User: What is the target? Here are the sequences.

Target: MTFKKTEKEIIKAIVKYDEDAQKMGLSTYEYAFYTAVANNESAKELMGKDKLRELAVVLTETIRKNASIDWTIKENVRAKMKVAVKRLLRKYGYPPDMQLLATETVLKQAEKIAEEIVNND

Starting nanobody: QVQLQESGGGSVQPGGSLTLSCAASGYAEGAVAMGWFRQAPGKENEGVAAITAFVGDTTYADSVKGRFTISRDNAKDTVYLRMNSLKPEDTAIYYCASLRRFRLDSRDVLYWGQGTQVTVSS

Structure prediction before any mutation:
């Protein structure tokens, strides 16, 4: 059945995602941020895998420290988070022409898992 | 496999200073930071300070902020903890640690050193 085939494909993708995170020694949340910043060939070439991995871990902790239960709906809290993420990307030497896109991708990932990030302290 | 060796512990009077060193050998797969934890007699292990490998970001426990400084010499694979204005409550065994996350949580420790004693008393 097309529906059951789609469910099997979704489950297979989730299992592979978790396996890829484990291979890098990252939590599912850290890996989500890693993929957001590593989905850029010039960033991979310029910074390398290990530096992007450290960036992902530091991003996760920064988001956790600045998150509140209502951060996704309060504009001033979201703006503060955006500044913090931009500052980290700059500090790590992320390609300047891609920093805005990477910041928005990181924030979008954070919104998707906001409750789990806050609760996984 | 990773080996962490602390040195620089000892006894000092209140207000004194000490610098701890931690020499790392081997590769700590998954580590993003090095740090210091401490355990005083009868108390729980607590994080003291940590520093990241690439950019050298630092974090400190509130109890030591402004008095302790963590630093790193990548050429020597060595992390330092300079402790100023030492108090009797800083008396503890200090452990070097490699960390998989950038936070002061012992559950994130990948490898521990053997520990070095710091005693602050008159």
């Amino acid at each position: 059945m097309t529906f059951k085939k789609t469910e099997k494909e979704i489950i297979k993708a989730i299992v592979k995602y978790d396996e890829d995170a484990q291979k890098m020694g990252l939590s599912t949340y850290e890996y989500a941020f890693y993929t957001a910043v590593a989905n850029n060939e010039s960033a991979k070439e310029l910074m390398g895998k290990d530096k992007l991995r450290e960036l992902a871990v530091v991003l996760t902790e920064t988001i956790r420290k600045n998150a509140s239960i209502d951060w996704t709906i309060k504009e001033n809290v979201r703006a503060k988070m955006k500044v913090a993420v931009k500052r980290l990307l700059r500090k790590y030497g992320y390609p300047p022409d891609m920093q805005l896109l990477a910041t928005e991708t990181v924030l979008k990932q954070a919104e998707k898992i906001a409750e789990e990030i806050v609760n996984n302290d | 496999q990773v080996q962490l060796q602390e040195s620089g512990g000892g006894s000092v009077q209140p207000g004194g200073s000490l610098t701890l060193s931690c020499a790392a050998s081997g590769y700590a797969e998954g580590a993003v930071a090095m740090g210091w934890f401490r355990q005083a007699p009868g108390k729980e292990n607590e994080g003291v300070a940590a520093i990241t490998a690439f950019v050298g970001d630092t974090t400190y426990a509130d109890s030591v902020k402004g008095r302790f400084t963590i630093s790193r010499d990548n050429a020597k694979d060595t992390v330092y903890l300079r402790m100023n204005s030492l108090k009797p409550e800083d008396t503890a065994i200090y452990y070097c640690a490699s960390l998989r996350r950038f936070r002061l949580d012992s559950r994130d420790v990948l490898y521990w050193g053997q520990g070095t004693q710091v005693t602050v008393s008159s």

Advisor: The target is a bacterial protein containing a domain like the C-terminal domain of the HindI type I restriction endonuclease subunit, and the sequence may cover just that domain. The site is mostly helical. It includes the acidic D50, E54 and E61, the basic R53, R64 and K91, and the nonpolar V57 and V58, along with Y92, a stretch from Q22 to E30, and D121 at the chain's end.

All structures and changes in binding here are computed, with none measured. Numbering runs sequentially along each chain and follows no antibody scheme. Each mutant is built on and compared with the reference, the best design so far.

User: What does T to R at position 52 of the binder do?

Advisor: The mutant ranks far lower. In the starting design, T52 in CDR2 lies against the target's E54 and hydrogen-bonds to it. With arginine, the complex cannot be modelled reliably. Although its charge complements glutamate, arginine is probably too long for a place that suits a small hydroxyl-bearing side chain.

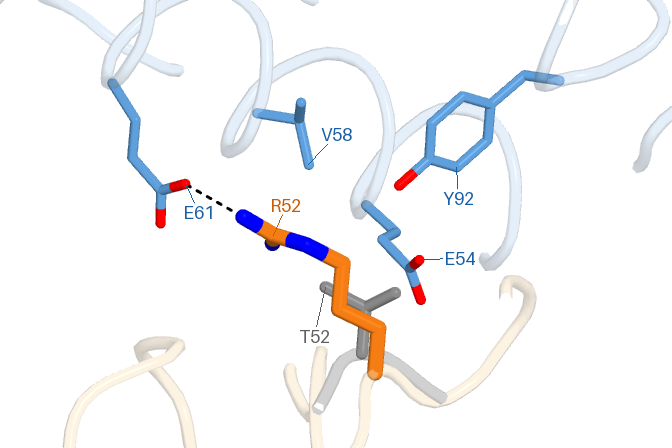
T to R at position 52 near the target's E54, V58, E61 and Y92, with the old side chain gray, the new one orange and target residues blue. The close-ups each come from a single predicted structure, whose polar contacts are dashed; the text counts only contacts that most of the models share.

User: And F to Y at position 102?

Advisor: The ranking is about the same, so the reference stays. Either ring at this CDR3 position rests on the target's V58, and the added hydroxyl brings no evident benefit. Elsewhere, the binder's D57 loses its close packing with the target's K91.

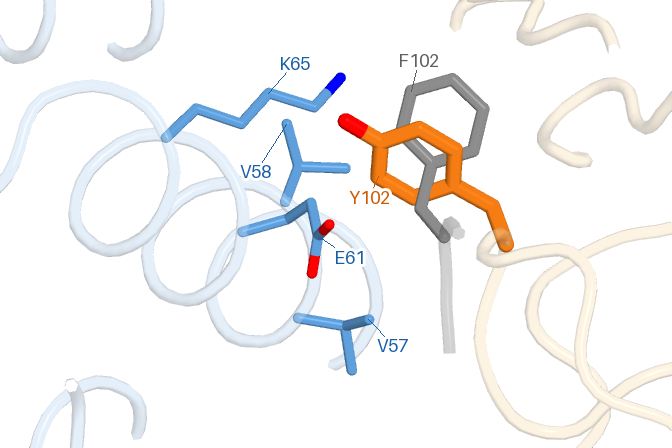
F to Y at position 102, with the target's V57, V58, E61 and K65.

User: What about A to F at position 31, T to D at 52 and R to Y at 103 together?

Advisor: That is a large predicted loss, with no dependable binding arrangement. The binder's A31, in CDR1, has no steady contact to lose, but its T52 bonds to the target's E54 and its R103 forms a salt bridge with D121. Aspartate could repel E54, and tyrosine cannot form that bridge, though the blame cannot be assigned to one substitution.

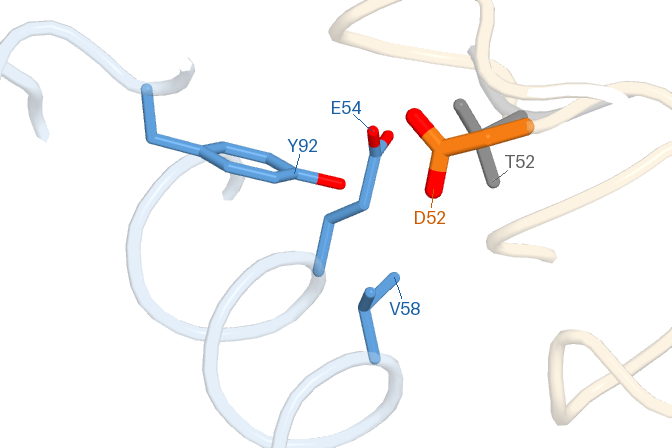
T to D at position 52, laid onto the reference's pose, with the target's E54, V58 and Y92.

User: How does R to K at position 107 fare?

Advisor: Predicted binding is essentially unchanged, and arginine stays. This CDR3 residue only grazes the target's D121, and lysine makes no lasting contact, so little seems to be at stake.

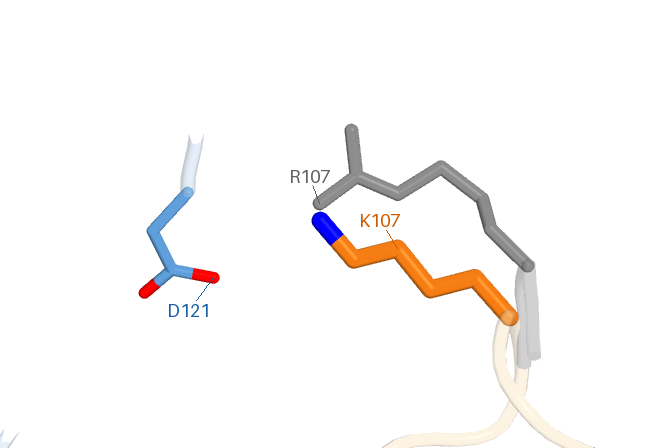
R to K at position 107, with the target's D121.

User: What happens with E to W at position 29?

Advisor: It ranks level with the reference and is not kept. The CDR1 glutamate has no steady partner, whereas tryptophan lies against the target's K23 and M24. Meanwhile, the binder's V32 loses contact with the target's E54, so the two effects may cancel.

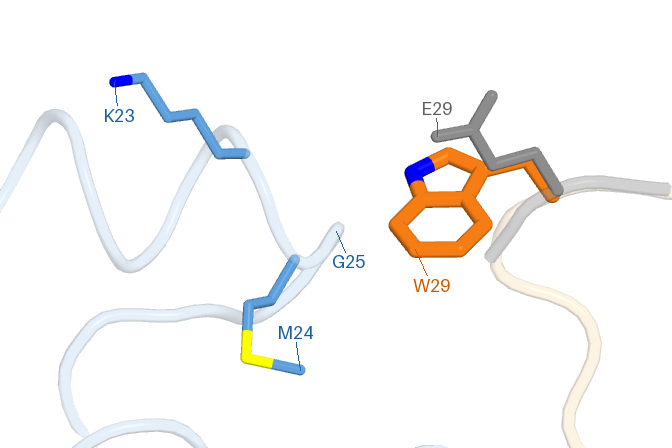
E to W at position 29, with the target's K23, M24 and G25.

User: And A to I at position 53?

Advisor: This is predicted to strengthen binding, and the mutant becomes the reference. Both residues hydrogen-bond to the target's E54 through their backbone, so the contacts do not explain the gain. The branched side chain might steady CDR2.

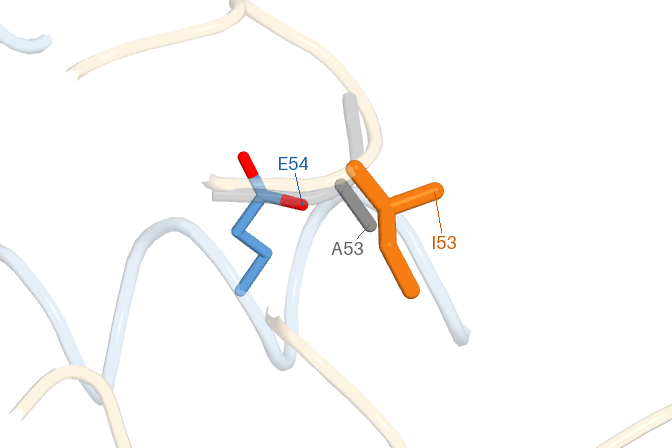
A to I at position 53, with the target's E54.

User: What does F to G at position 54 do?

Advisor: It is predicted to weaken binding sharply. The binder's F54 spreads its ring across the target's D50, K51 and E54, while its backbone bonds to E54. With glycine, no credible pose emerges. Removing the ring likely costs that packing and loosens the loop.

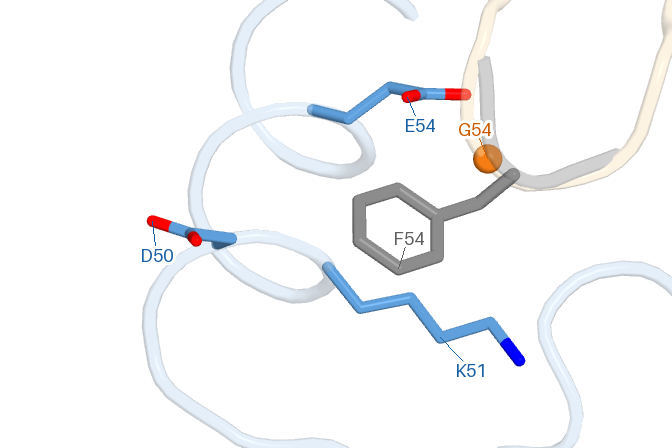
F to G at position 54, with the target's D50, K51 and E54.

User: What about F to D at the same position?

Advisor: This also ranks far lower, and the nanobody's placement becomes uncertain. Aspartate puts a negative charge where the ring meets the target's acidic D50 and E54. Since uncharged glycine fares badly too, the missing ring is the likelier common cause. Even charged target residues offer carbon surfaces for a ring to cover.

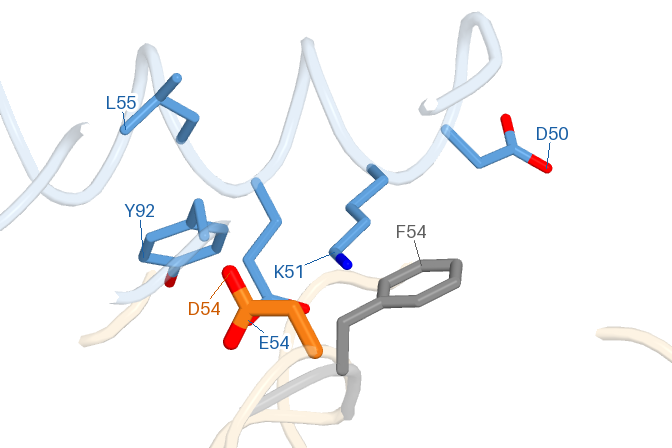
F to D at position 54, laid onto the reference's pose, with the target's D50, K51, E54, L55 and Y92.

User: How about G to D at position 30, F to N at 54 and D to E at 57?

Advisor: The predicted loss is large, and the model settles on no trustworthy complex. In the reference, the binder's G30 brushes the target's R53, and its D57 forms a salt bridge with K91. Losing the F54 ring could be enough, judging by the single substitutions there, but the other two are not separated from it.

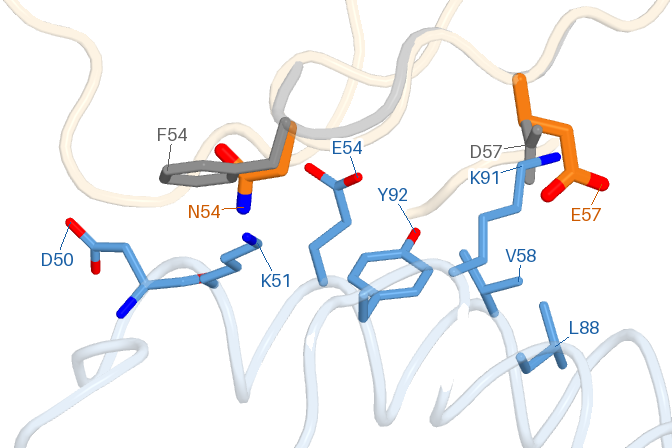
F to N at position 54 and D to E at 57, laid onto the reference's pose, with the target's D50, K51, E54, V58, L88, K91 and Y92.

User: And D to L at position 57?

Advisor: The mutant ranks higher and takes over as the reference, carrying I53 and L57. Aspartate at this CDR2 position pairs with the target's K91. Leucine gives up the salt bridge but nestles against the target's V58, K91 and Y92. Covering this largely nonpolar patch appears to be worth more than the charge pair.

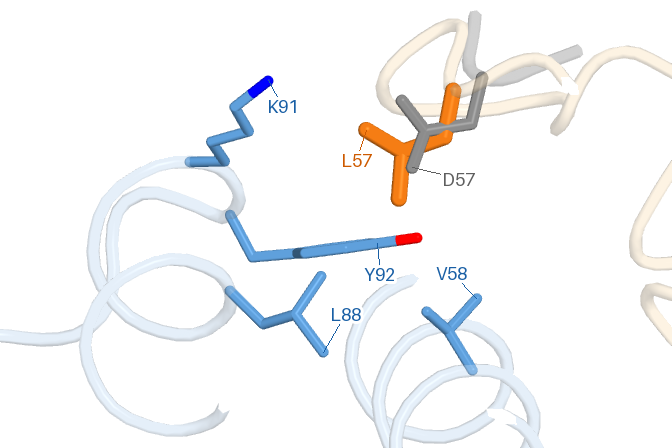
D to L at position 57, with the target's V58, L88, K91 and Y92.

User: What comes of R to K at position 101?

Advisor: There is no clear predicted change, so the reference stands. In CDR3, R101 forms a salt bridge with the target's E30 and leans on V57. Lysine only skims S27, E30, V57 and D121. That bridge seems dispensable, at least while the positive charge remains.

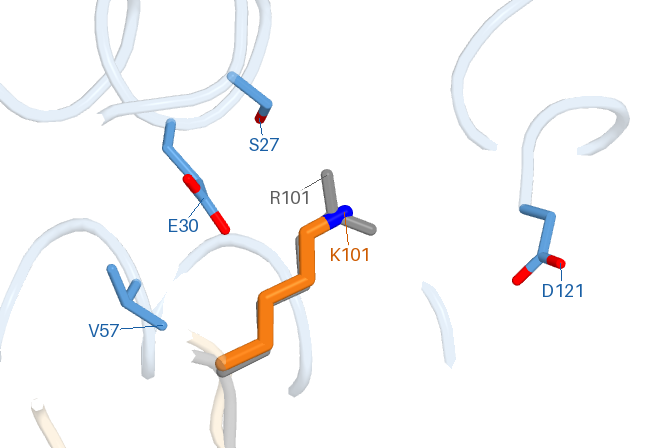
R to K at position 101, with the target's S27, E30, V57 and D121.

User: What about I to L at position 53, R to S at 103 and S to R at 106?

Advisor: Together they give a predicted loss and are dropped. The binder's L53 keeps the backbone bond to the target's E54, and position 106 has no steady contact either way. R103, despite being near the target's positive R64, lies along E61 and pairs with D121, and serine does neither. That is a plausible cause, but leucine could also undo the benefit of isoleucine.

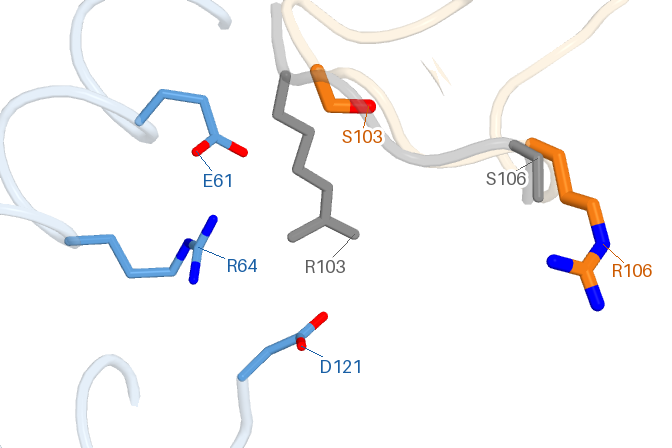
R to S at position 103 and S to R at 106, with the target's E61, R64 and D121.

User: And G to H at position 30, V to A at 55 and D to R at 105?

Advisor: This combination is a predicted gain, and all three pass into the new reference. Where glycine hardly reaches the target's R53, the binder's H30 hydrogen-bonds to the backbone of K23, fits against M24, G25 and R53, and bonds to R53 through its own backbone. A55 keeps valine's backbone bond to the target's E54 and its contacts with K91 and Y92.

In CDR3, R105 replaces an unpartnered aspartate and forms a salt bridge with the target's D121, while the binder's R103 gains packing with R64. The new contacts at 30 and 105 could both help, but no substitution is isolated.

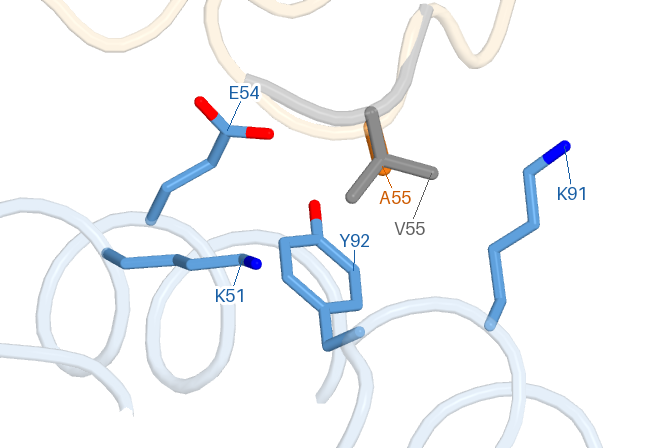
V to A at position 55, with the target's K51, E54, K91 and Y92.

User: How do V to I at position 32, T to M at 52 and R to H at 105 fare?

Advisor: They rank far below the reference, leaving the binding mode unresolved. The binder's V32 sits against the target's E54 and V57, where isoleucine may crowd. Methionine lacks the hydroxyl of T52, and mostly neutral histidine is a poor replacement for arginine opposite the target's D121. Any of these could contribute.

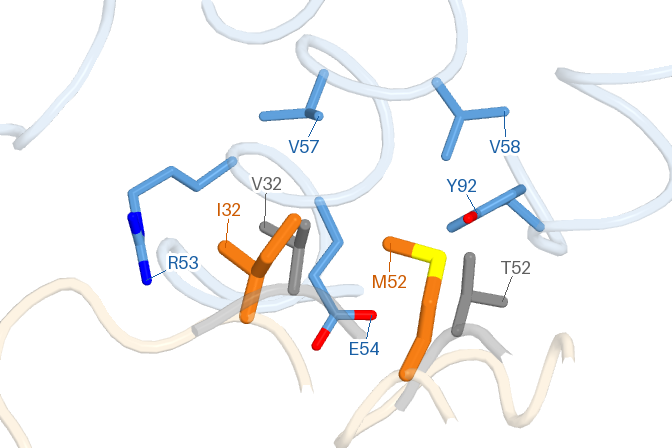
T to M at position 52 and V to I at 32, with the target's R53, E54, V57, V58 and Y92.

User: What about T to D at position 52, F to L at 102 and R to I at 103?

Advisor: Binding is predicted to weaken greatly, with no convincing pose. The mutant gives up the T52 hydroxyl beside the target's E54, the ring over V58, and R103's salt bridges to E61 and D121. The effects are entangled, but every mutant that replaces T52 shows a large predicted loss, suggesting a tight requirement there.

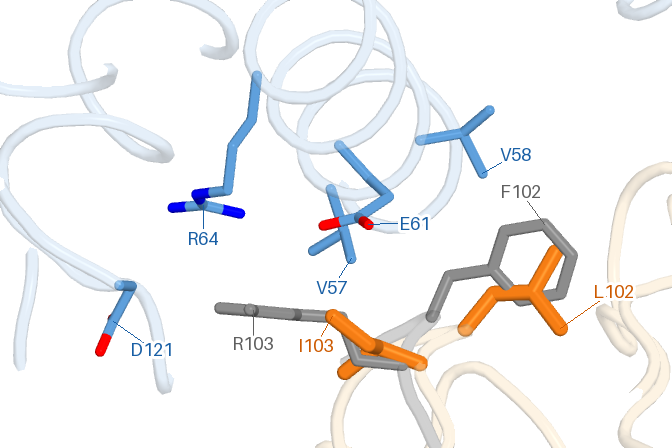
R to I at position 103 and F to L at 102, laid onto the reference's pose, with the target's V57, V58, E61, R64 and D121.

User: Which design is best overall?

Advisor: The one carrying H30, I53, A55, L57 and R105. It ranks far higher than the start, and its interface is predicted with confidence.

Final nanobody: QVQLQESGGGSVQPGGSLTLSCAASGYAEHAVAMGWFRQAPGKENEGVAAITIFAGLTTYADSVKGRFTISRDNAKDTVYLRMNSLKPEDTAIYYCASLRRFRLRSRDVLYWGQGTQVTVSS

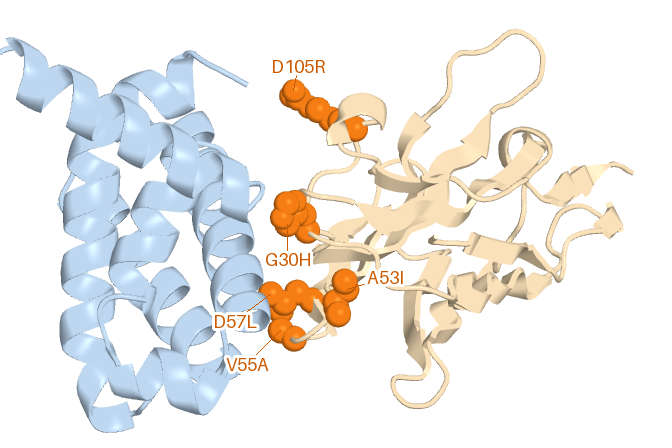
The whole final complex, with the target pale blue, the binder pale orange and side chains that differ from the start as orange spheres.

User: What does this target want from a binder?

Advisor: The predictions favor a CDR2 built around the target's E54, with threonine at 52 and backbone hydrogen bonds from 53 to 55. They favor isoleucine at 53, a ring at 54, and leucine at 57 against the target's V58, K91 and Y92. Valine or alanine appears to fit at 55.

In the best model's CDR1, Y27 bonds to the target's D50, H30 reaches K23 to G25 and R53, and V32 covers E54 and V57. CDR3 places a ring at 102 on the target's V58 and supplies positive charge: R100 and R101 pair with E30, R103 with E61 and D121, and R105 and R107 with D121. Lysine looks tolerable at 101 and 107.

The predictions argue most strongly against bulky or acidic replacements for the binder's T52 and small or polar ones for its F54. Removing R103 also looks risky, though that evidence comes only from combined substitutions.